An asparagine at the end of a helix marked the middle of the site on Immunity protein 32, a bacterial protein. The antibody Fv reviewed here met that helix with its heavy chain, while its light chain covered the following loop and the target's C-terminal tail. All structures and shifts in binding came from computation, and none was measured.

Target sequence: MILTVELEKAEHPGVALCFDREGLDLLIAKLETLRNRPDHMHLMTPSWAGDALNEEKEGGERYEIVKSLRLVRVP

Starting Fv: VH: QVQLVQSGAEVKKPGASVKVSCKGSGYTFTRFAIHWVRQAPGQRLEWIGEILPVDADTKYNQKFKGRVTLTVDISASTAYMELSSLRSEDTAVYYCARDGPYIPADIWGQGTLVTVSS VL: DVVMTQSPLSLPVTPGEPASISCRSSQSLQFSEDENFLNWYLQKPGQSPQLLIYGASNRASGVPDRFSGSGSGTDFTLKISRVEAEDVGVYYCMQGLKIPFTFGQGTKVEIK

Predicted structure:
């Protein structure tokens, strides 16, 4: 399973959300839960005691792993 | 047709454990949360917890903390609720219910009667 | 925990007449301007609960037009415009905003 959040090392940084089919399915299921009620979902890498995000980046040398992603439904 | 089919009635003694199964069919099992709810005789419905099958992420009612475990077997499209250290007040019908697209808890299993008696 | 209080707890009705059930929550269930996390369920005798209304006012698929929900914040109402014999059972409100999700005591609707 691949699911990563990666920050571009640039003057105008972007964020990449990278996934294979299994990682896509995990993300969709999390978002479906938030469609049905407000919640805070915290996806983390193993180094942050999580299991939803990977530590290995998919991007090139100009990207770095983000170790924590919060999905928050706001009013 | 979307269905949740639960395991059969159980009779247990105080201090034992029970494991109730809930098999989903007719939908993408991993996409939607499964809730567990119970109803003791003559009492209101009581939420036990939920599990998201894709990664087994769980939320529990603090009332049951330490006694309830929710699990899934994705290959069998089946969710499980295990309740340990049973007491007579745990006698109830136990339901599973699925969230649907845009509609919370839209499909319910038929219920499983768990009787705890000495 | 959010406490859900229903009234009346028993509601004998004559077929063809309207019925109204009140539900009050101890905390606001309003998340946004138009979104209240309040559901209504019907449990017919010997059956599992079935969803009638979600989000305070939205009828679930296949629920007859005689059922309607209204209210916001802490005060909610389920109305049945013309009660039919098949409508007998126990009606529950449920809040789905804050864990643990909680139900009202139930309102038993029966034919008089």
């Amino acid at each position: 399973m691949i699911l990563t959040v990666e920050l571009e090392k640039a003057e105008h940084p972007g964020v990449a959300l990278c996934f294979d089919r299994e990682g896509l399915d995990l993300l969709i299921a999390k978002l479906e839960t938030l469609r049905n009620r407000p919640d805070h979902m915290h996806l983390m890498t193993p180094s942050w005691a999580g299991d939803a995000l990977n530590e290995e980046k998919e991007g090139g040398e100009r990207y770095e792993i983000v170790k924590s992603l919060r999905l928050v439904r706001v009013p | 047709q979307v269905q949740l089919v639960q395991s059969g009635a159980e009779v247990k003694k105080p201090g034992a454990s029970v494991k109730v199964s809930c098999k989903g069919s007719g939908y993408t099992f991993t996409r939607f949360a499964i809730h567990w709810v119970r109803q003791a005789p003559g009492q209101r419905l009581e939420w036990i917890g939920e599990i998201l099958p894709v990664d087994a992420d769980t939320k529990y009612n603090q009332k049951f903390k330490g006694r309830v475990t929710l699990t899934v077997d994705i290959s069998a499209s089946t969710a499980y609720m295990e309740l340990s250290s049973l007491r007579s007040e745990d006698t109830a019908v136990y339901y599973c219910a699925r969230d649907g697209p845009y509609i919370p808890a839209d499909i319910w299993g038929q219920g499983t009667l768990v009787t705890v008696s000495s | 925990d959010v406490v859900m209080t229903q009234s009346p707890l028993s509601l004998p009705v004559t077929p063809g007449e309207p019925a109204s059930i009140s539900c009050r929550s101890s905390q606001s269930l309003q998340f946004s301007e138009d979104e209240n996390f309040l559901n209504w369920y019907l449990q017919k005798p010997g059956q599992s609960p079935q969803l009638l209304i979600y989000g305070a006012s939205n009828r679930a698929s296949g629920v007859p037009d005689r059922f309607s929900g209204s209210g916001s914040g802490t005060d909610f109402t389920l109305k049945i415009s013309r009660v039919e014999a098949e409508d007998v059972g126990v009606y529950y409100c449920m809040q789905g905003l804050k864990i643990p999700f909680t139900f009202g005591q139930g309102t038993k609707v029966e034919i008089k």

Binder residues carry the prefix H: or L: for the heavy or light chain, and target residues have none. Numbering is sequential along each chain. The starting Fv served as the reference until a mutant outranked it, and each mutant was built on the reference of the time.

In silico, H:K59D, L:G96A and L:I99L together left affinity about where it was. H:K59 had only grazed R37 and D39, whereas the aspartate formed a salt bridge with R37. L:L99 settled against the same arginine, L:A96 stayed peripheral, and H:D55 picked up L26. The added contacts brought no evident benefit, and the changes were dropped.

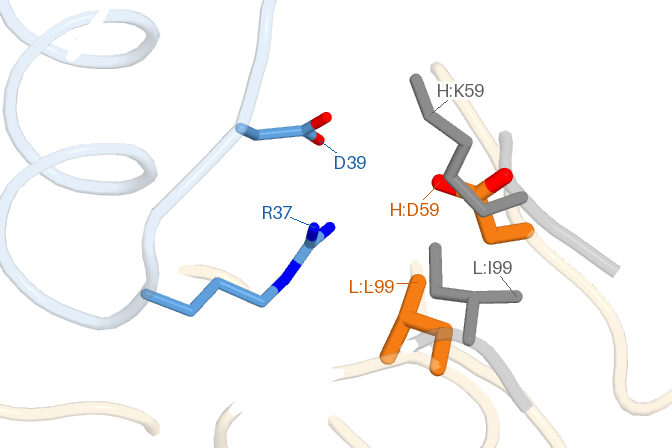
H:K59D and L:I99L beside R37 and D39, with old side chains in gray, new ones in orange and target residues in blue. Here and below, any dashes link polar atoms that lie close in one sampled model; the text counts only contacts that most of the models share.

With H:R31N, H:L52D and L:F101L in place, the binder was predicted to fall far short of the reference. H:R31 had rested against I28 and E32, H:L52 against A29 and K30, and L:F101 against R37. The mutant could not be placed reliably. Putting a charge where leucine had covered the helix may have been costly, but that change was not isolated.

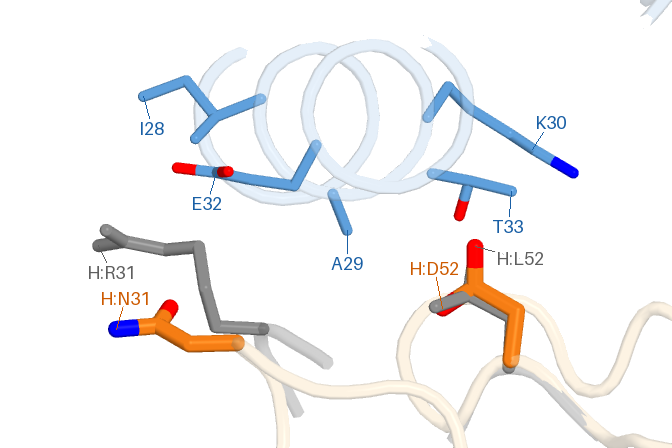
H:R31N and H:L52D, overlaid on the reference pose, near I28, A29, K30 and E32.

Once L:S32Q was made, the modelled interaction was undermined. The serine in CDR-L1 had lain against P75, the target's terminal residue, and the glutamine mutant had no dependable binding geometry. There may have been too little room for a longer side chain.

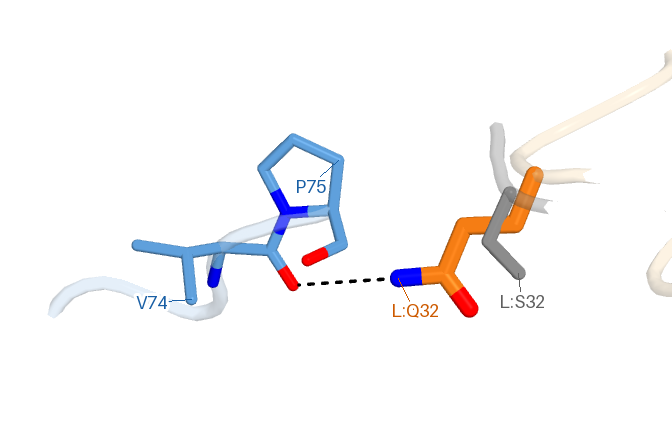
L:S32Q next to V74 and P75.

Versus the reference, the H:V54F mutant was predicted to be about as good a binder. Valine had touched L26 and A29 on the helix. Phenylalanine kept both and reached D25, while H:D55 gained contact with L26. The position apparently accepted a ring without rewarding it, so valine stayed.

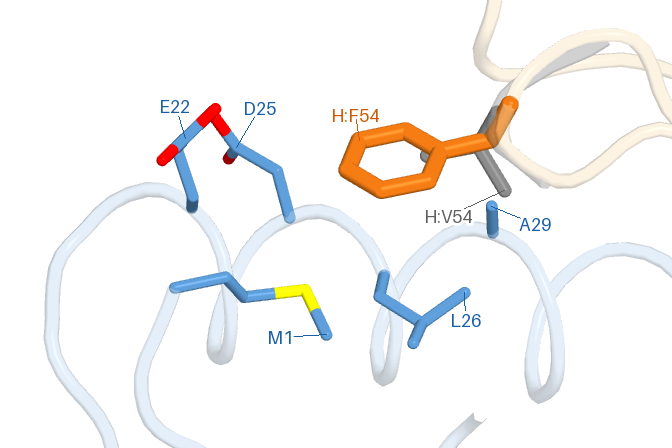
H:V54F beside D25, L26 and A29.

H:Y102G was computed to be highly favorable for binding. The tyrosine in CDR-H3 had leaned on R35 and hydrogen-bonded to it. Glycine gave that up for a backbone hydrogen bond to N36, and H:D55 again met L26. Shedding the ring plausibly let the main chain fit more closely around the end of the helix. This mutant became the reference.

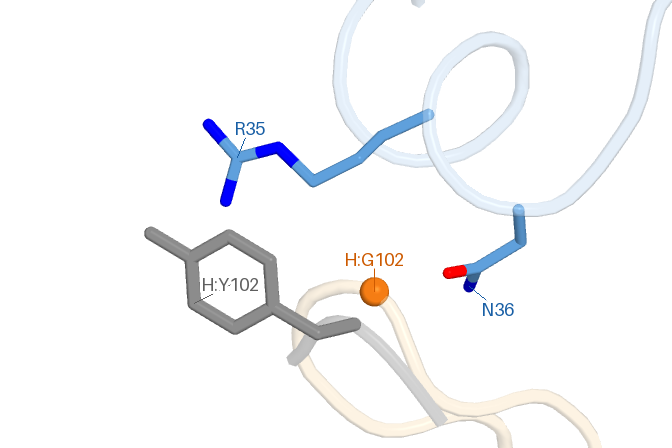
H:Y102G with R35 and N36.

In silico, H:R31K, H:L52Y and L:F37I lowered affinity sharply. The original residues had spanned the site, with H:R31 on I28 and E32, H:L52 on A29 and K30, and L:F37 on R37 and P38. No trustworthy pose emerged for the mutant. Tyrosine may have crowded the helix, or isoleucine covered the loop poorly, but the effects could not be separated.

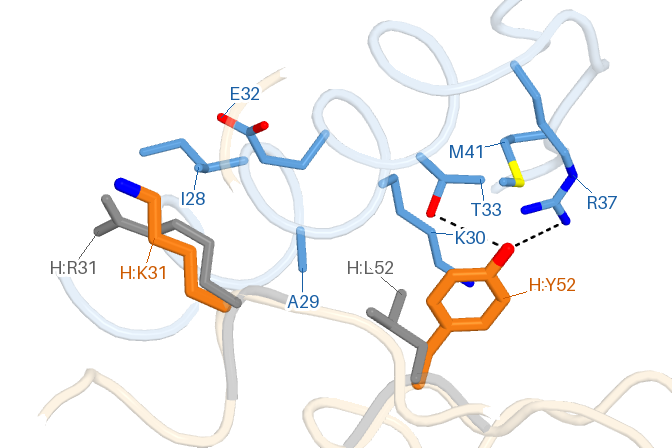
H:L52Y and H:R31K near I28, A29, K30, E32 and T33.

Carrying H:R31N and H:D55N, the modelled binder appeared to underperform the reference badly. The changes removed the long side chain lying along I28 and E32 and the charge that had paired H:D55 with K30. Either loss could have mattered, and the placement of the asparagines remained uncertain.

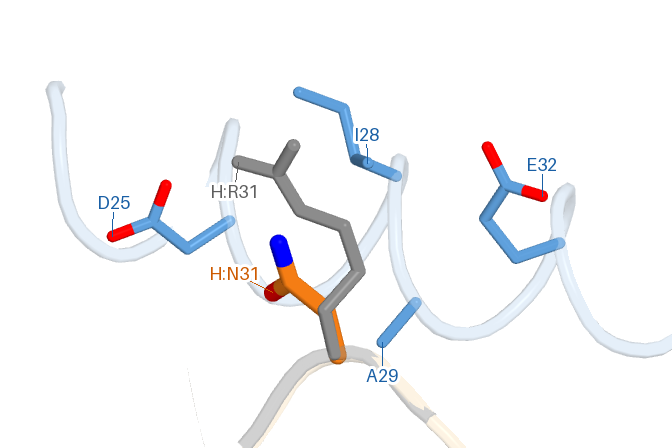
H:R31N with D25, I28, A29 and E32.

After H:T30V and H:D55Q were introduced, the predicted interaction was severely weakened. H:T30 had merely brushed A29, while H:D55 had contacted L26 and formed a salt bridge with K30. The mutant gave no reliable complex. A second setback on neutralizing H:D55 suggested that its charge mattered, although another change accompanied it each time.

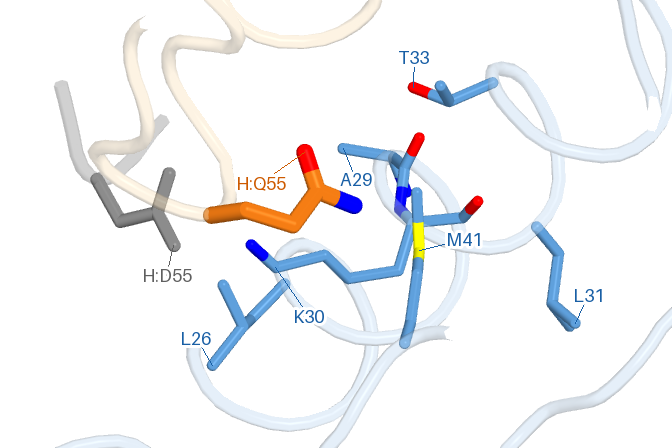
H:D55Q, superimposed on the reference pose, near L26, A29 and K30.

Against the reference, the mutant with H:V54I and L:I99L was expected to be the stronger binder. Isoleucine added D25 to valine's contacts with L26 and A29. L:L99 turned a glancing approach to R37 into real packing, as L:F37 lost touch with that arginine. Similar contacts had appeared in earlier neutral mutants, so they did not fully explain the gain, and neither change could take sole credit. Both entered the reference.

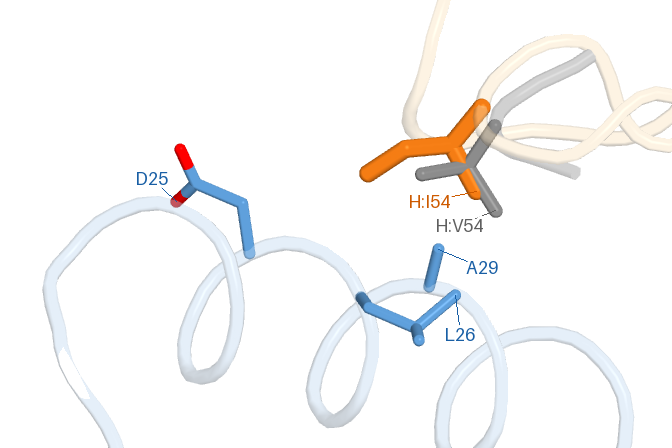
H:V54I alongside D25, L26 and A29.

Pairing H:P101Y with L:G96N was strongly unfavorable in the prediction. Proline had skimmed E32, R35 and N36, and tyrosine now pressed against E32. L:N96 hydrogen-bonded to the backbone of N36, which glycine had scarcely reached, and L:F37 regained R37. These contacts did not account for the loss, though added bulk around N36 might have strained the loops.

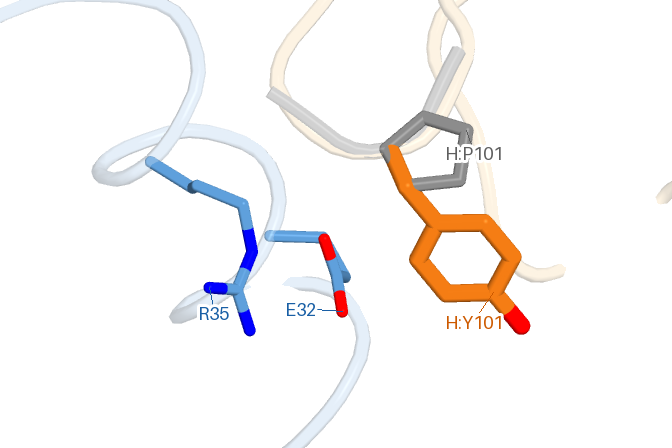
H:P101Y with E32 and R35.

In silico, H:D99N, H:P101Y and H:G102Y greatly reduced affinity. H:N99 still touched N36, but the hydrogen bonds to it from H:D99 and the H:G102 backbone were gone. Both tyrosines lay against R35, which proline had hardly touched. H:R31 gained a salt bridge with E32 but also came near the like charge of R35. The result fitted the idea that packing against R35 was a poor trade for bonding to N36.

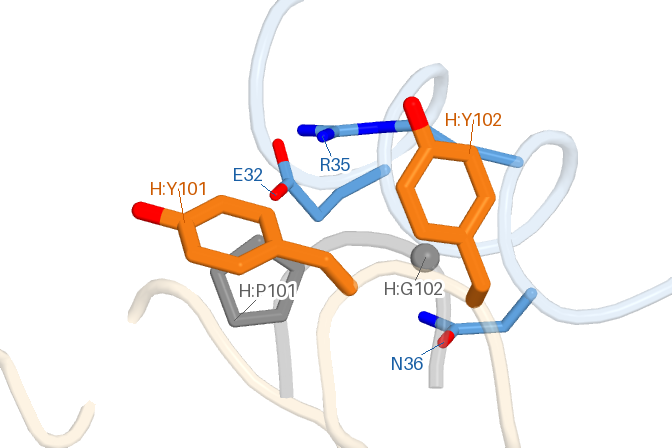
H:G102Y and H:P101Y near E32, R35 and N36.

With H:D99H alone, the binder was predicted to trail the reference by a wide margin. Histidine stayed in contact with N36 but lacked aspartate's hydrogen bond. A compact carboxylate probably suited the asparagine better than a bulkier ring did.

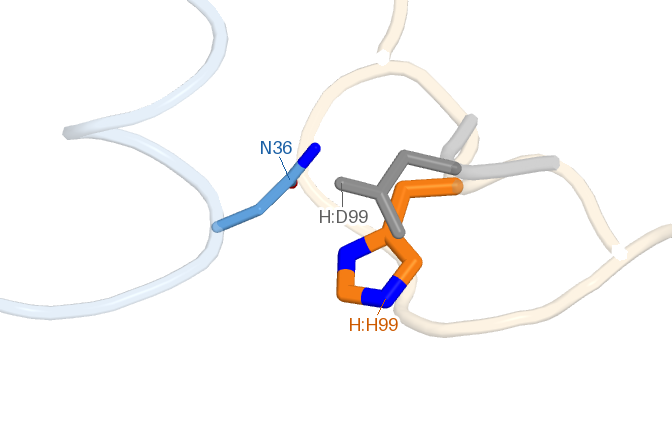
H:D99H beside N36.

Once H:D57Y was made, the computed interaction weakened. The salt bridge from this CDR-H2 aspartate to K30 gave way to contact between tyrosine and M41. The new nonpolar contact apparently did not repay the lost charge pairing.

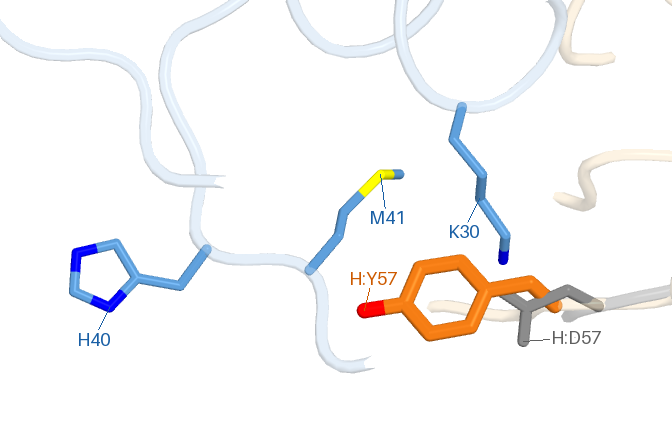
H:D57Y with K30, H40 and M41.

Versus the reference, the mutant combining H:D55E, L:E35Y and L:G96D was predicted to be a much weaker binder. H:D55 had paired with K30 and L:E35 with R73, while L:G96 had sat at the fringe of N36 and R37. The mutant's position on the target was unresolved. Lengthening one acid, removing another and inserting a third in place of glycine could each have contributed.

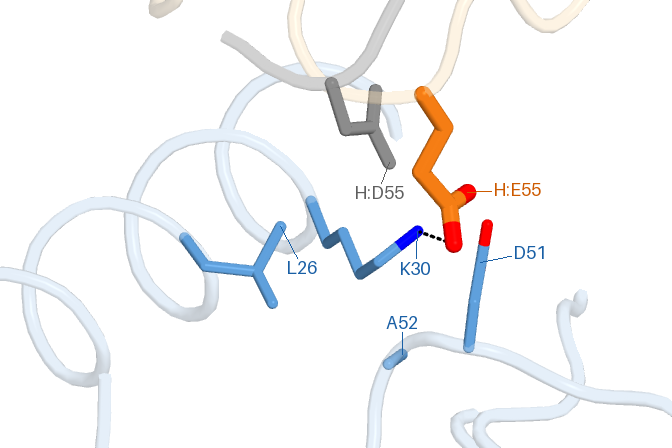
H:D55E near L26 and K30.

H:F32Y, H:A33L and L:F101P were jointly favorable for modelled binding. Tyrosine preserved phenylalanine's contact with E32, and leucine reached T33 where alanine had made no lasting contact. Proline gave up the packing of L:F101 against R37. Better coverage of the helix may have outweighed that loss, though no change was tested alone. All three were carried into the reference.

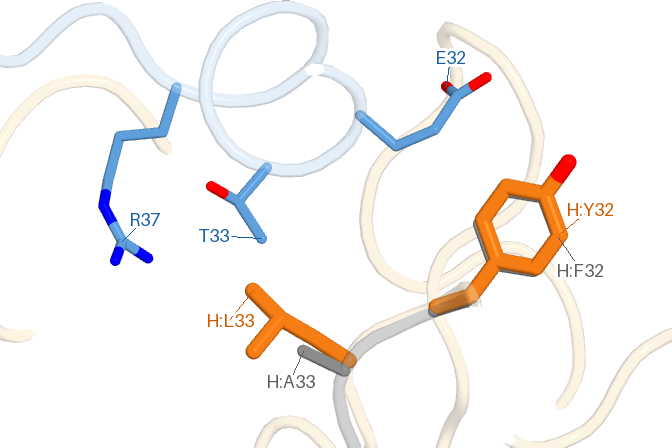
H:F32Y and H:A33L with E32, T33 and R37.

With L:L97W in place, the modelled binder appeared to underperform the reference. Tryptophan retained leucine's contact with P38 and added a hydrogen bond to its backbone, but H:D99 lost its packing against N36. The large ring may have disturbed the fit at the middle of the site.

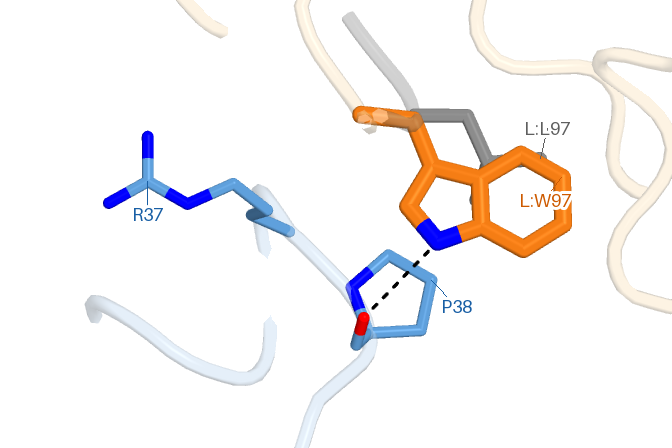
L:L97W next to R37 and P38.

After H:P101S was introduced, the predicted interaction remained about as strong as in the reference. Serine hydrogen-bonded to E32 and R35, both only lightly touched by proline. The cost of displacing water or loosening the loop may have offset those bonds, and proline was kept.

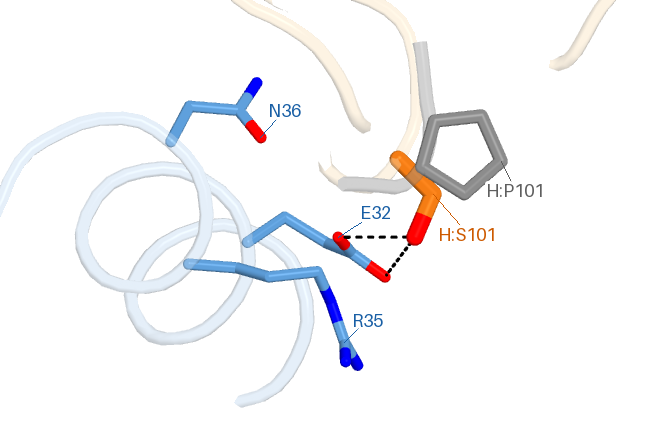
H:P101S with E32, R35 and N36.

The best design overall carried H:F32Y, H:A33L, H:V54I, H:Y102G, L:I99L and L:F101P. It ranked far above the starting Fv in predicted binding, and its interface was modelled with confidence.

Final Fv: VH: QVQLVQSGAEVKKPGASVKVSCKGSGYTFTRYLIHWVRQAPGQRLEWIGEILPIDADTKYNQKFKGRVTLTVDISASTAYMELSSLRSEDTAVYYCARDGPGIPADIWGQGTLVTVSS VL: DVVMTQSPLSLPVTPGEPASISCRSSQSLQFSEDENFLNWYLQKPGQSPQLLIYGASNRASGVPDRFSGSGSGTDFTLKISRVEAEDVGVYYCMQGLKLPPTFGQGTKVEIK

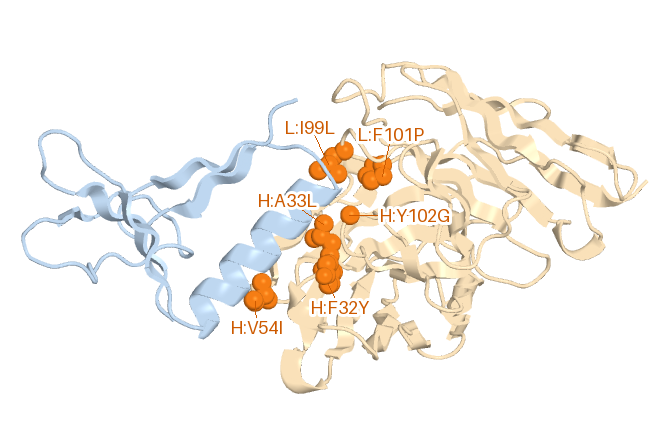
The whole final complex, with the target in pale blue, the binder in pale orange and side chains that differ from the start as orange spheres.

For this target, the predictions favored above all a close fit of CDR-H3 around N36. H:D99 and the backbones of H:G100, H:G102 and H:I103 supplied hydrogen bonds, flanked by H:P104 and L:F37. Single changes supported aspartate at H:99 and glycine at H:102. Along the helix, the preferred design combined nonpolar side chains at H:33, H:52 and H:54 with H:R31 and an aromatic H:32 against E32, and aspartates at H:55 and H:57 facing K30. Over the loops, it paired H:E50 with R37 and L:E35 with R73, set leucines at L:97 and L:99 against P38 and R37, and covered the tail with L:F31 and a small residue at L:32.

The predictions argued against removing the acids facing K30 and against bulkier residues at H:99, H:102, L:32 and L:97. Replacing H:R31 or H:L52, or putting tyrosine at H:101 or a polar side chain at L:96, also fared badly, though only combinations were tried. Extra contacts alone were no guide to predicted affinity, especially when they came at the expense of N36.